# A nanobody on a GFA family protein: what the interface asks of each position

The target is a GFA family protein from *Sapientia aquatica*, and the sequence shown may be only one domain of it. The binder is a nanobody, a single antibody domain that reaches its target mostly through three loops, CDR1, CDR2 and CDR3. Both chains are numbered sequentially from their first residue.

Target sequence: MSAPTAMTPANLLRGGCYCGAVRYQTDGVASHITNCHCTICRRTTGAPFVGWFSVPVERFVFTQGVPTFYHSTPDGRRSFCSTCGTQITFNHGNDPELIDITICSLDDPEHFAPESHIHVSTKLKWVHLHDDQPSYLNAREDG

Starting nanobody: DVQLQASGGGSVQAGGSLRLSCVASQNISGFHFMGWYRQVPGSQRERVALIVFGFTSYAGSVEGRFTISRDNAKNSIYLQMNNLKPEDSAVYYCRAILLGDYWGQGTQVTVSS

Here is the predicted structure of the unmutated complex.
Amino acid sequence: MSAPTAMTPANLLRGGCYCGAVRYQTDGVASHITNCHCTICRRTTGAPFVGWFSVPVERFVFTQGVPTFYHSTPDGRRSFCSTCGTQITFNHGNDPELIDITICSLDDPEHFAPESHIHVSTKLKWVHLHDDQPSYLNAREDG
Amino acid sequence: DVQLQASGGGSVQAGGSLRLSCVASQNISGFHFMGWYRQVPGSQRERVALIVFGFTSYAGSVEGRFTISRDNAKNSIYLQMNNLKPEDSAVYYCRAILLGDYWGQGTQVTVSS
């Protein structure tokens, strides 16, 4: 058993999978807080879209358990809990310094509200967006 | 708990080569973040090269000259440093992150002109 959590900054966040087998924490500055409508996100989660946020990879650590990794594309790596299926992280080879984390795997998923929609070219038509957030057909210029 | 032991530093003339090694005290096949950092006295540690989920990344100042690699069978991470410059002189530290954030003790690299 480890000592109490070592990170206590005001931006310390914790999360994990549904069953508790995989846990993580981060004190990284978040960016790219977005809803992704791409077909891979939809099929890997079974959800119509997935909320994500990014932190610097060196500010992210798994604190309990080791997730399973899936190579969804030649340049994409996704992690999930093999016991309960919760999708946790995504890494892209074109931006290896950042790690994307599912908002809904946070202990407090209300901490981040998405600020945009990406990959709306594959948004399901029965999903009706009523926010004022910008929408991008594909990825944003800055990711 | 994981211990990392860095070695392979030394003195070399500019244009030379060195290979740094970092040996872990346990199996590294599950580690998805590994890297090399360097530090000169009075400065913050700076990133040199990373392997993150199988993707490599390099600081601009070393790109094309340095190569990071891993050998899971030897529980080792390497940094091949070619065409060394005096500005590459520093203490080099290996780092690994999985169920904790682990640092090696460092190995000195000195490049003379």

No binding was measured here: the structures and the outcomes alike came out of a model.

In its computed pose, the starting nanobody covered a largely greasy patch of the target, built from strand residues such as F60, V61, F62, F69 and I99, with charged and polar residues around it. From CDR2, binder F53 lay against target F69, R77, N91 and I99, while binder F55 covered target D75, R77, N91, H92 and G93. In CDR3, binder I97, L98 and L99 met target V61, V66 and the Q64–G65 stretch. Charge pairing came from binder R95 with target E58 and from framework residue R47 with target E97. Binder Y37, also framework, hydrogen-bonded to target E58.

Mutations were made in small sets, each set on the best design so far, the incumbent.

## Trial 1: H32Y/S57Y

Two binder loops were changed. H32, in CDR1, only grazed target F69, and S57, in CDR2, rested on target P96. The predicted outcome for binding was essentially no change, so the incumbent stayed. Y32 made a hydrogen bond to the backbone of target F60 and touched F60, F62 and F69, while Y57 moved from P96 to target E97. The contacts do not explain why these additions brought no predicted gain.

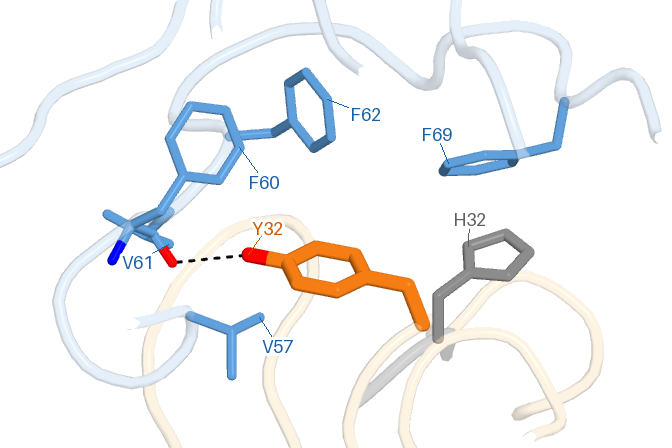
Close-up of H32Y, with the old side chain in gray, the new one in orange and target residues V57, F60, V61, F62 and F69 in blue. Here and below, any dashes link polar atoms that lie close in one sampled model; the text follows the consensus of the predictions, so the two can differ.

## Trial 2: G30N/R95S

G30, in CDR1, had no steady contact with the target. R95, in CDR3, formed a salt bridge with target E58 and a hydrogen bond to its backbone. With G30N/R95S in place, predicted binding rose, and the pair became the new incumbent. Neither N30 nor S95 made a steady contact, but the whole pose shifted. Binder F33 exchanged target E58 for N91, L50 gained E97, V52 moved from V57 to P96, and R47 lost its salt bridge with E97. The gain may have come from this resettling, though the contacts do not show which mutation was responsible.

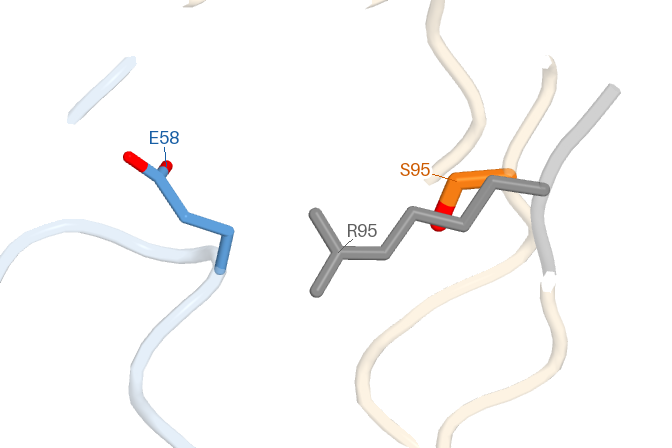
Close-up of R95S, with target residue E58.

## Trial 3: T56R/I97L/L99G

In the shifted pose, T56 of CDR2 sat at the fringe, near target P96. In CDR3, I97 lay against target V57 and E58, and L99 against target V66. On the binder, T56R/I97L/L99G left predicted binding far down against the incumbent, which was kept. The model could not place the variant reliably, so no new contacts can be read. Glycine has no side chain to cover V66, which may have contributed, but the three mutations cannot be separated.

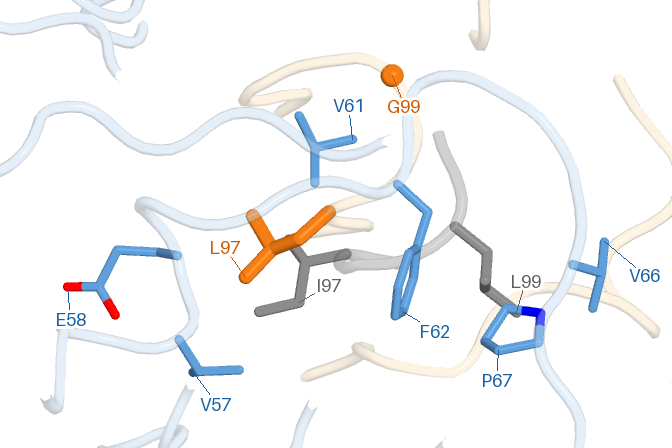
Close-up of I97L and L99G, with target residues V57, E58, V61, F62, V66 and P67.

## Trial 4: F33A/L98W/L99I

F33, in CDR1, touched target V57 and N91. L98, in CDR3, covered target F60, F62 and F69 and shared a backbone-to-backbone hydrogen bond with F62, while L99 sat on V66. Next to the incumbent, the F33A/L98W/L99I variant was predicted to bind the target better, and it was carried forward. A33 made no steady contact. W98 reached target V57, F60, N91 and I99, added a hydrogen bond to the backbone of V57 and kept the backbone bond to F62. I99 stayed on V66. Tryptophan's larger aromatic surface probably made up for the lost phenylalanine, although the set was tested only as a whole.

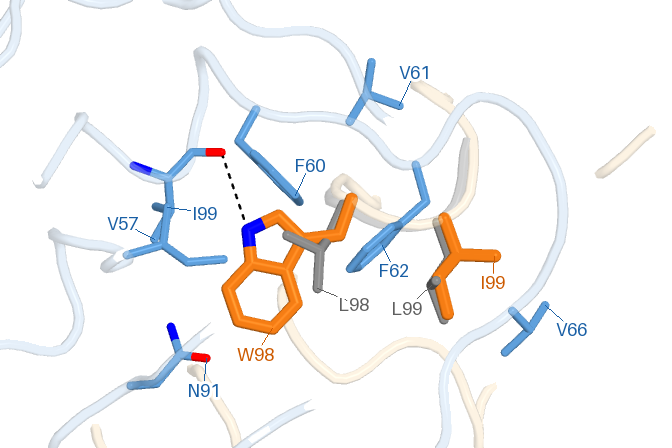
Close-up of L98W and L99I, with target residues V57, F60, V61, F62, V66, N91 and I99.

## Trial 5: I97F/G100Y

Both mutations fell in CDR3. I97 lay against target V57 and E58, and G100 came just within reach of target V61 and F62. The I97F/G100Y variant showed much poorer predicted binding, and the incumbent stayed. No dependable pose emerged, so the fate of F97 and Y100 is unknown. Both replacements are bulkier than what they replaced, and the loop may have lacked room for one or both.

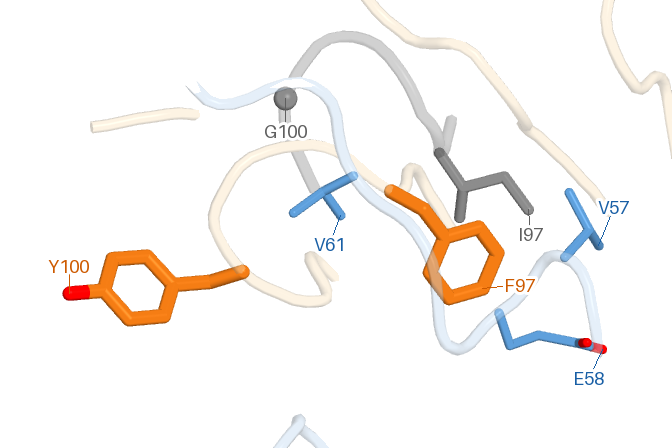
Close-up of I97F and G100Y, with target residues V57, E58 and V61.

## Trial 6: H32L/S57Y

This set returned to two positions changed earlier. H32 now lay against target F69, and S57 against P96. The change was predicted to bring a large decline in binding, and the incumbent was kept. The model gave no trustworthy placement. S57Y had been level alongside H32Y, which casts some suspicion on H32L: leucine lacks histidine's aromatic ring and polar character. The incumbent had changed in between, however, so that comparison is not clean.

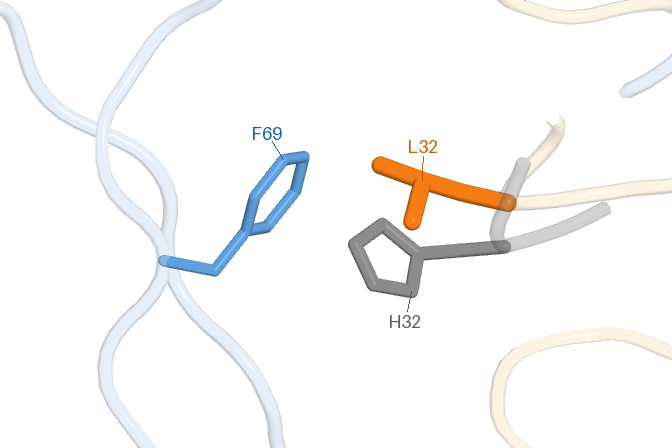
Close-up of H32L, with target residue F69.

## Trial 7: F53Y/I99L

F53, in CDR2, covered target F69, R77 and N91, and I99, in CDR3, covered target V66. With F53Y/I99L in place, predicted binding fell steeply, and the incumbent stayed. Y53 kept all three of its predecessor's contacts. L99 left V66 and only brushed target V61 and F62, while Y37 lost its packing against E58. Binder F55 gained H92 and S57 gained E97. The lost V66 contact is one possible cause, but leucine had occupied position 99 acceptably in an earlier incumbent, so any fault would depend on its surroundings.

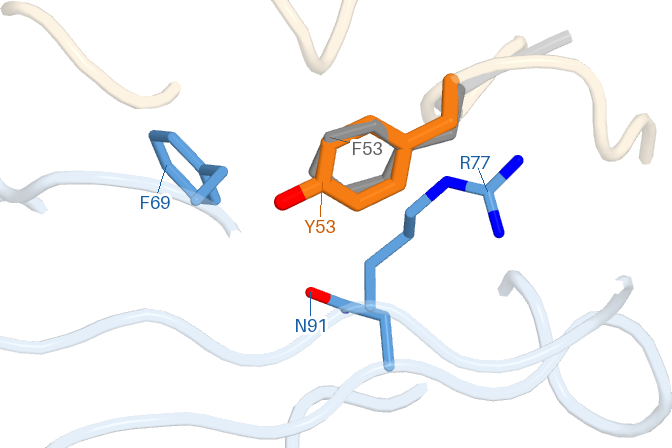
Close-up of F53Y, with target residues F69, R77 and N91.

## Trial 8: L50Q/F53L/F55R

All three mutations were in or beside CDR2. L50 touched target V57 and E97, F53 covered F69, R77 and N91, and F55 covered D75, R77, G93 and P96. Against the incumbent, L50Q/F53L/F55R took predicted binding far down, and the set was dropped. No firm pose was available for the new side chains. The set removed two aromatic rings and added polarity and charge, which probably weakened the greasy contacts.

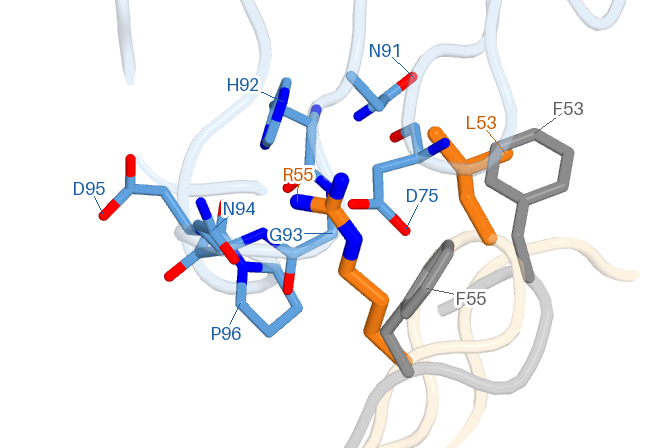
F55R and F53L laid onto the earlier design's pose, with target residues D75, N91, H92, G93, N94, D95 and P96.

## Trial 9: F55N/W98L/I99M

F55 again covered target D75, R77, G93 and P96. W98 touched V57, F60, N91 and I99 and held hydrogen bonds to V57 and F62, while I99 sat on V66. Next to the incumbent, the F55N/W98L/I99M variant was predicted to bind the target far worse, and it was not kept. Its pose was too uncertain to interpret. Asparagine is smaller and more polar than phenylalanine, a plausible handicap at 55, but the blame cannot be divided among the three.

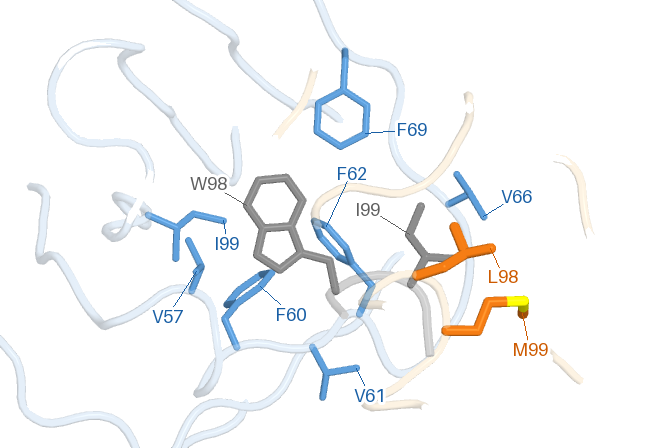
W98L and I99M laid onto the earlier design's pose, with target residues V57, F60, V61, F62, V66, F69 and I99.

## Trial 10: V52I/S57E/G100R

V52 and S57, both in CDR2, rested on target P96, and G100, in CDR3, skirted target V61 and F62. The V52I/S57E/G100R variant showed far poorer predicted binding, and the incumbent stayed. The model settled on no reliable arrangement. S57E placed a negative charge in a region that includes target E97, so repulsion may have played a part, as may the bulk and charge of R100.

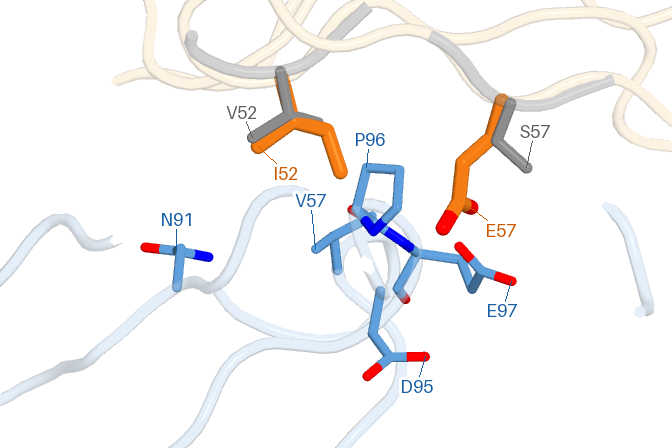
V52I and S57E laid onto the earlier design's pose, with target residues V57, N91, D95, P96 and E97.

## Trial 11: I97V/W98R

These CDR3 neighbors had different partners: I97 met target V57 and E58, while W98 met V57, F60, N91 and I99 and was hydrogen-bonded to V57 and F62. For binding, the predicted outcome was a large decline, and the incumbent was retained. No contacts could be assigned with confidence. I97V only trims a greasy side chain, whereas W98R sets a positive charge among mostly greasy target residues, so W98R seems the likelier problem.

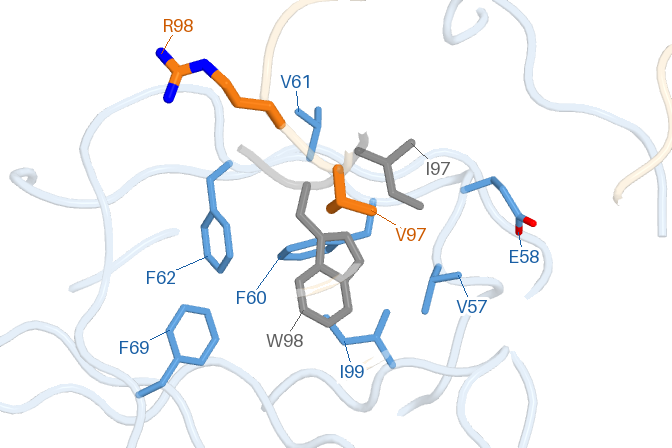
W98R and I97V laid onto the earlier design's pose, with target residues V57, E58, F60, V61, F62, F69 and I99.

## Trial 12: L50N/F53D/F55D

The three positions from trial 8 were changed again. L50 touched target V57 and E97, F53 touched F69, R77 and N91, and F55 touched D75, R77, G93 and P96. With L50N/F53D/F55D in place, predicted binding dropped by a wide margin, and the incumbent stayed. The new side chains could not be located reliably. Small polar or acidic groups offer little to a surface such as F69, and target R77 evidently did not compensate.

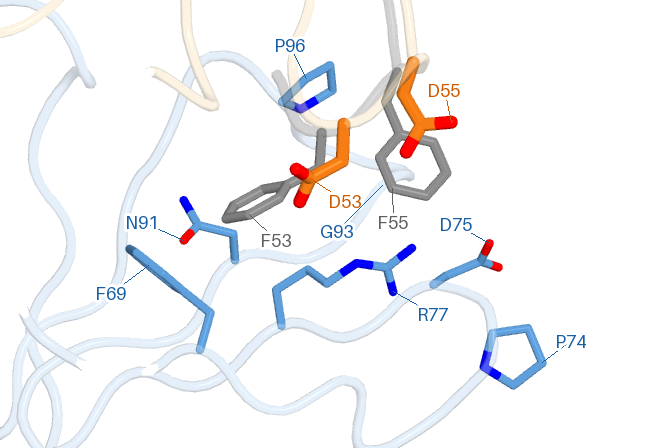
F55D and F53D laid onto the earlier design's pose, with target residues F69, P74, D75, R77, N91, G93 and P96.

## Trial 13: F53H/T56G

F53 covered target F69, R77 and N91, and T56 lightly met P96. On the binder, F53H/T56G put predicted binding far below the incumbent, which was kept. The model offered no dependable pose. Histidine is aromatic but smaller and more polar than phenylalanine, which may suit this site less well, although T56G could also have contributed.

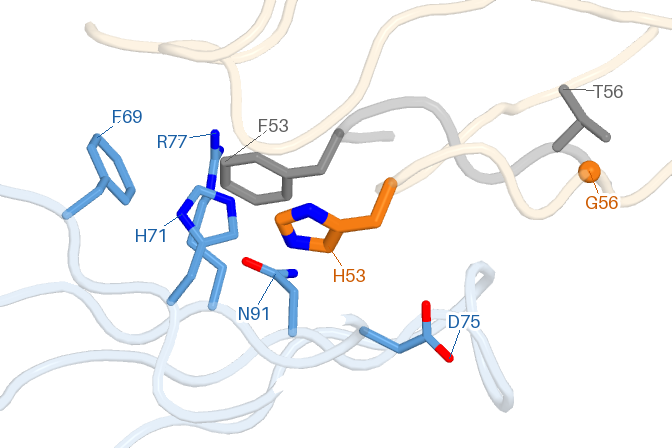
Close-up of F53H and T56G, with target residues F69, H71, D75, R77 and N91.

## Trial 14: F55E/G100D

F55 covered target D75, R77, G93 and P96, and G100 lay at the edge of V61 and F62. Next to the incumbent, the F55E/G100D variant was predicted to bind the target much less well, and it was set aside. Its contacts remained unresolved. Both mutations added negative charge, and E55 would also have given up the aromatic ring, a likely cost near target P96.

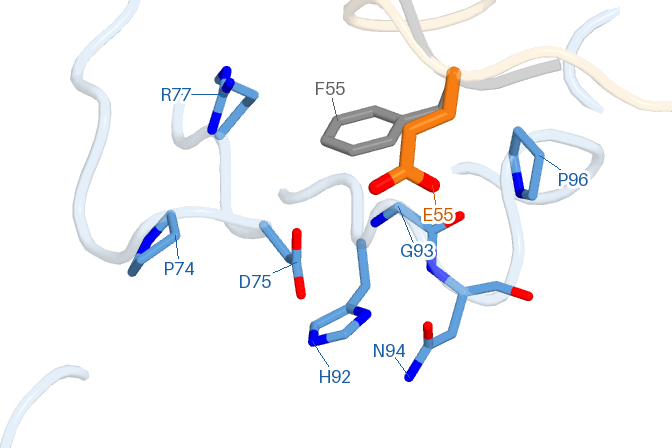
F55E laid onto the earlier design's pose, with target residues P74, D75, R77, H92, G93, N94 and P96.

## Trial 15: S95R/W98L

This set restored the starting residue at two CDR3 positions. S95 had no steady contact, while W98 touched target V57, F60, N91 and I99 and held hydrogen bonds to V57 and F62. The S95R/W98L variant showed better predicted binding and became the incumbent. R95 hydrogen-bonded to the backbone of target T5 and lay against E58. L98 covered F60, F62 and F69 and kept the backbone bond to F62. Binder Y37 gained T5, I99 gained F69, and G100 formed its own backbone bond with F62. Arginine's positive charge suits E58, which may have helped, but the two mutations were not separated.

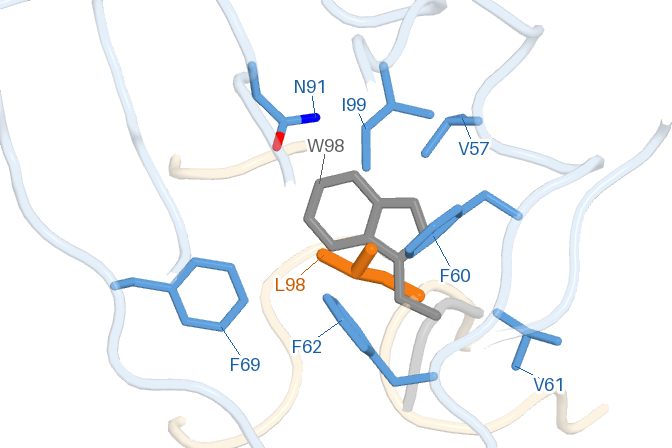
Close-up of W98L, with target residues V57, F60, V61, F62, F69, N91 and I99.

## Trial 16: R95Q/G100F

R95 held the backbone of target T5 and lay against E58, and G100 shared a backbone-to-backbone hydrogen bond with target F62. The change was predicted to cause a large decline in binding, and the incumbent stayed. Q95 only skimmed E58, F100 made slight contact with V61, and the G100 backbone bond was gone. Y37 lost T5 and both its contacts with E58, while binder W103 gained target P4. Glutamine has no charge to offer E58, a plausible part of the loss.

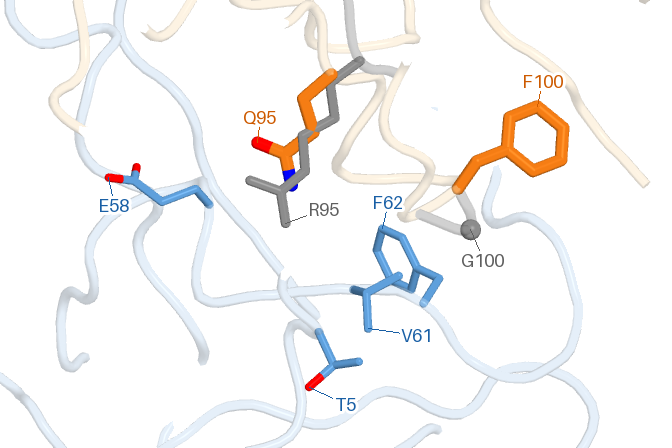
Close-up of R95Q and G100F, with target residues T5, E58, V61 and F62.

## The final design

The best design was the variant from trial 15. It differs from the start by G30N, F33A and L99I, and it was predicted to bind far better than the starting nanobody.

Final nanobody: DVQLQASGGGSVQAGGSLRLSCVASQNISNFHAMGWYRQVPGSQRERVALIVFGFTSYAGSVEGRFTISRDNAKNSIYLQMNNLKPEDSAVYYCRAILIGDYWGQGTQVTVSS

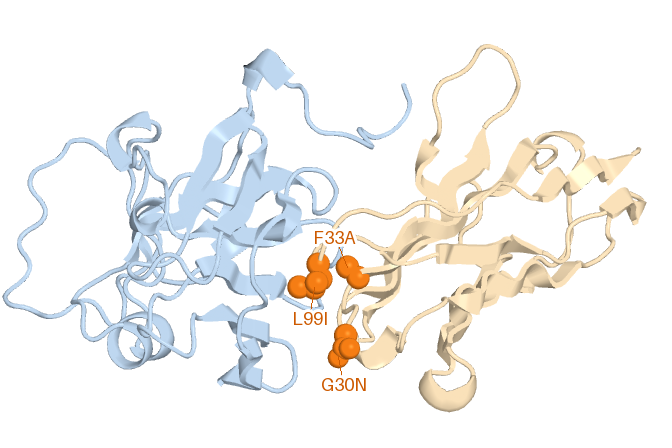
The whole final complex, with the target in pale blue, the binder in pale orange and the side chains that differ from the start as orange spheres.

## What this target wants from a binder

No mutation was tested alone, so these lessons are what the predictions favor, not settled rules.

The predictions favor phenylalanine at binder positions 53 and 55. F53 serves target F69, R77 and N91, and F55 serves D75, R77, G93 and P96. Every set that replaced either one fared far worse, even when Y53 kept the same contacts. Polar and charged substitutes look especially unpromising.

In CDR3, position 98 calls for a large greasy side chain facing target F60 and its neighbors. Leucine and tryptophan each appeared in improved designs, while the set with arginine failed. Isoleucine is the safe choice at 97, since the sets carrying L, F or V all lost. It also served well at 99, against V66, although leucine was workable there in an earlier setting. G100 is best left alone: every set that replaced it did much worse.

Near target E58, arginine at 95 is favored in the final setting, yet an earlier improvement included its removal, so its value appears to depend on the pose. L50 should probably stay greasy, and extra negative charge near target E97 looks risky. H32 tolerated tyrosine in one set, while the set with leucine failed.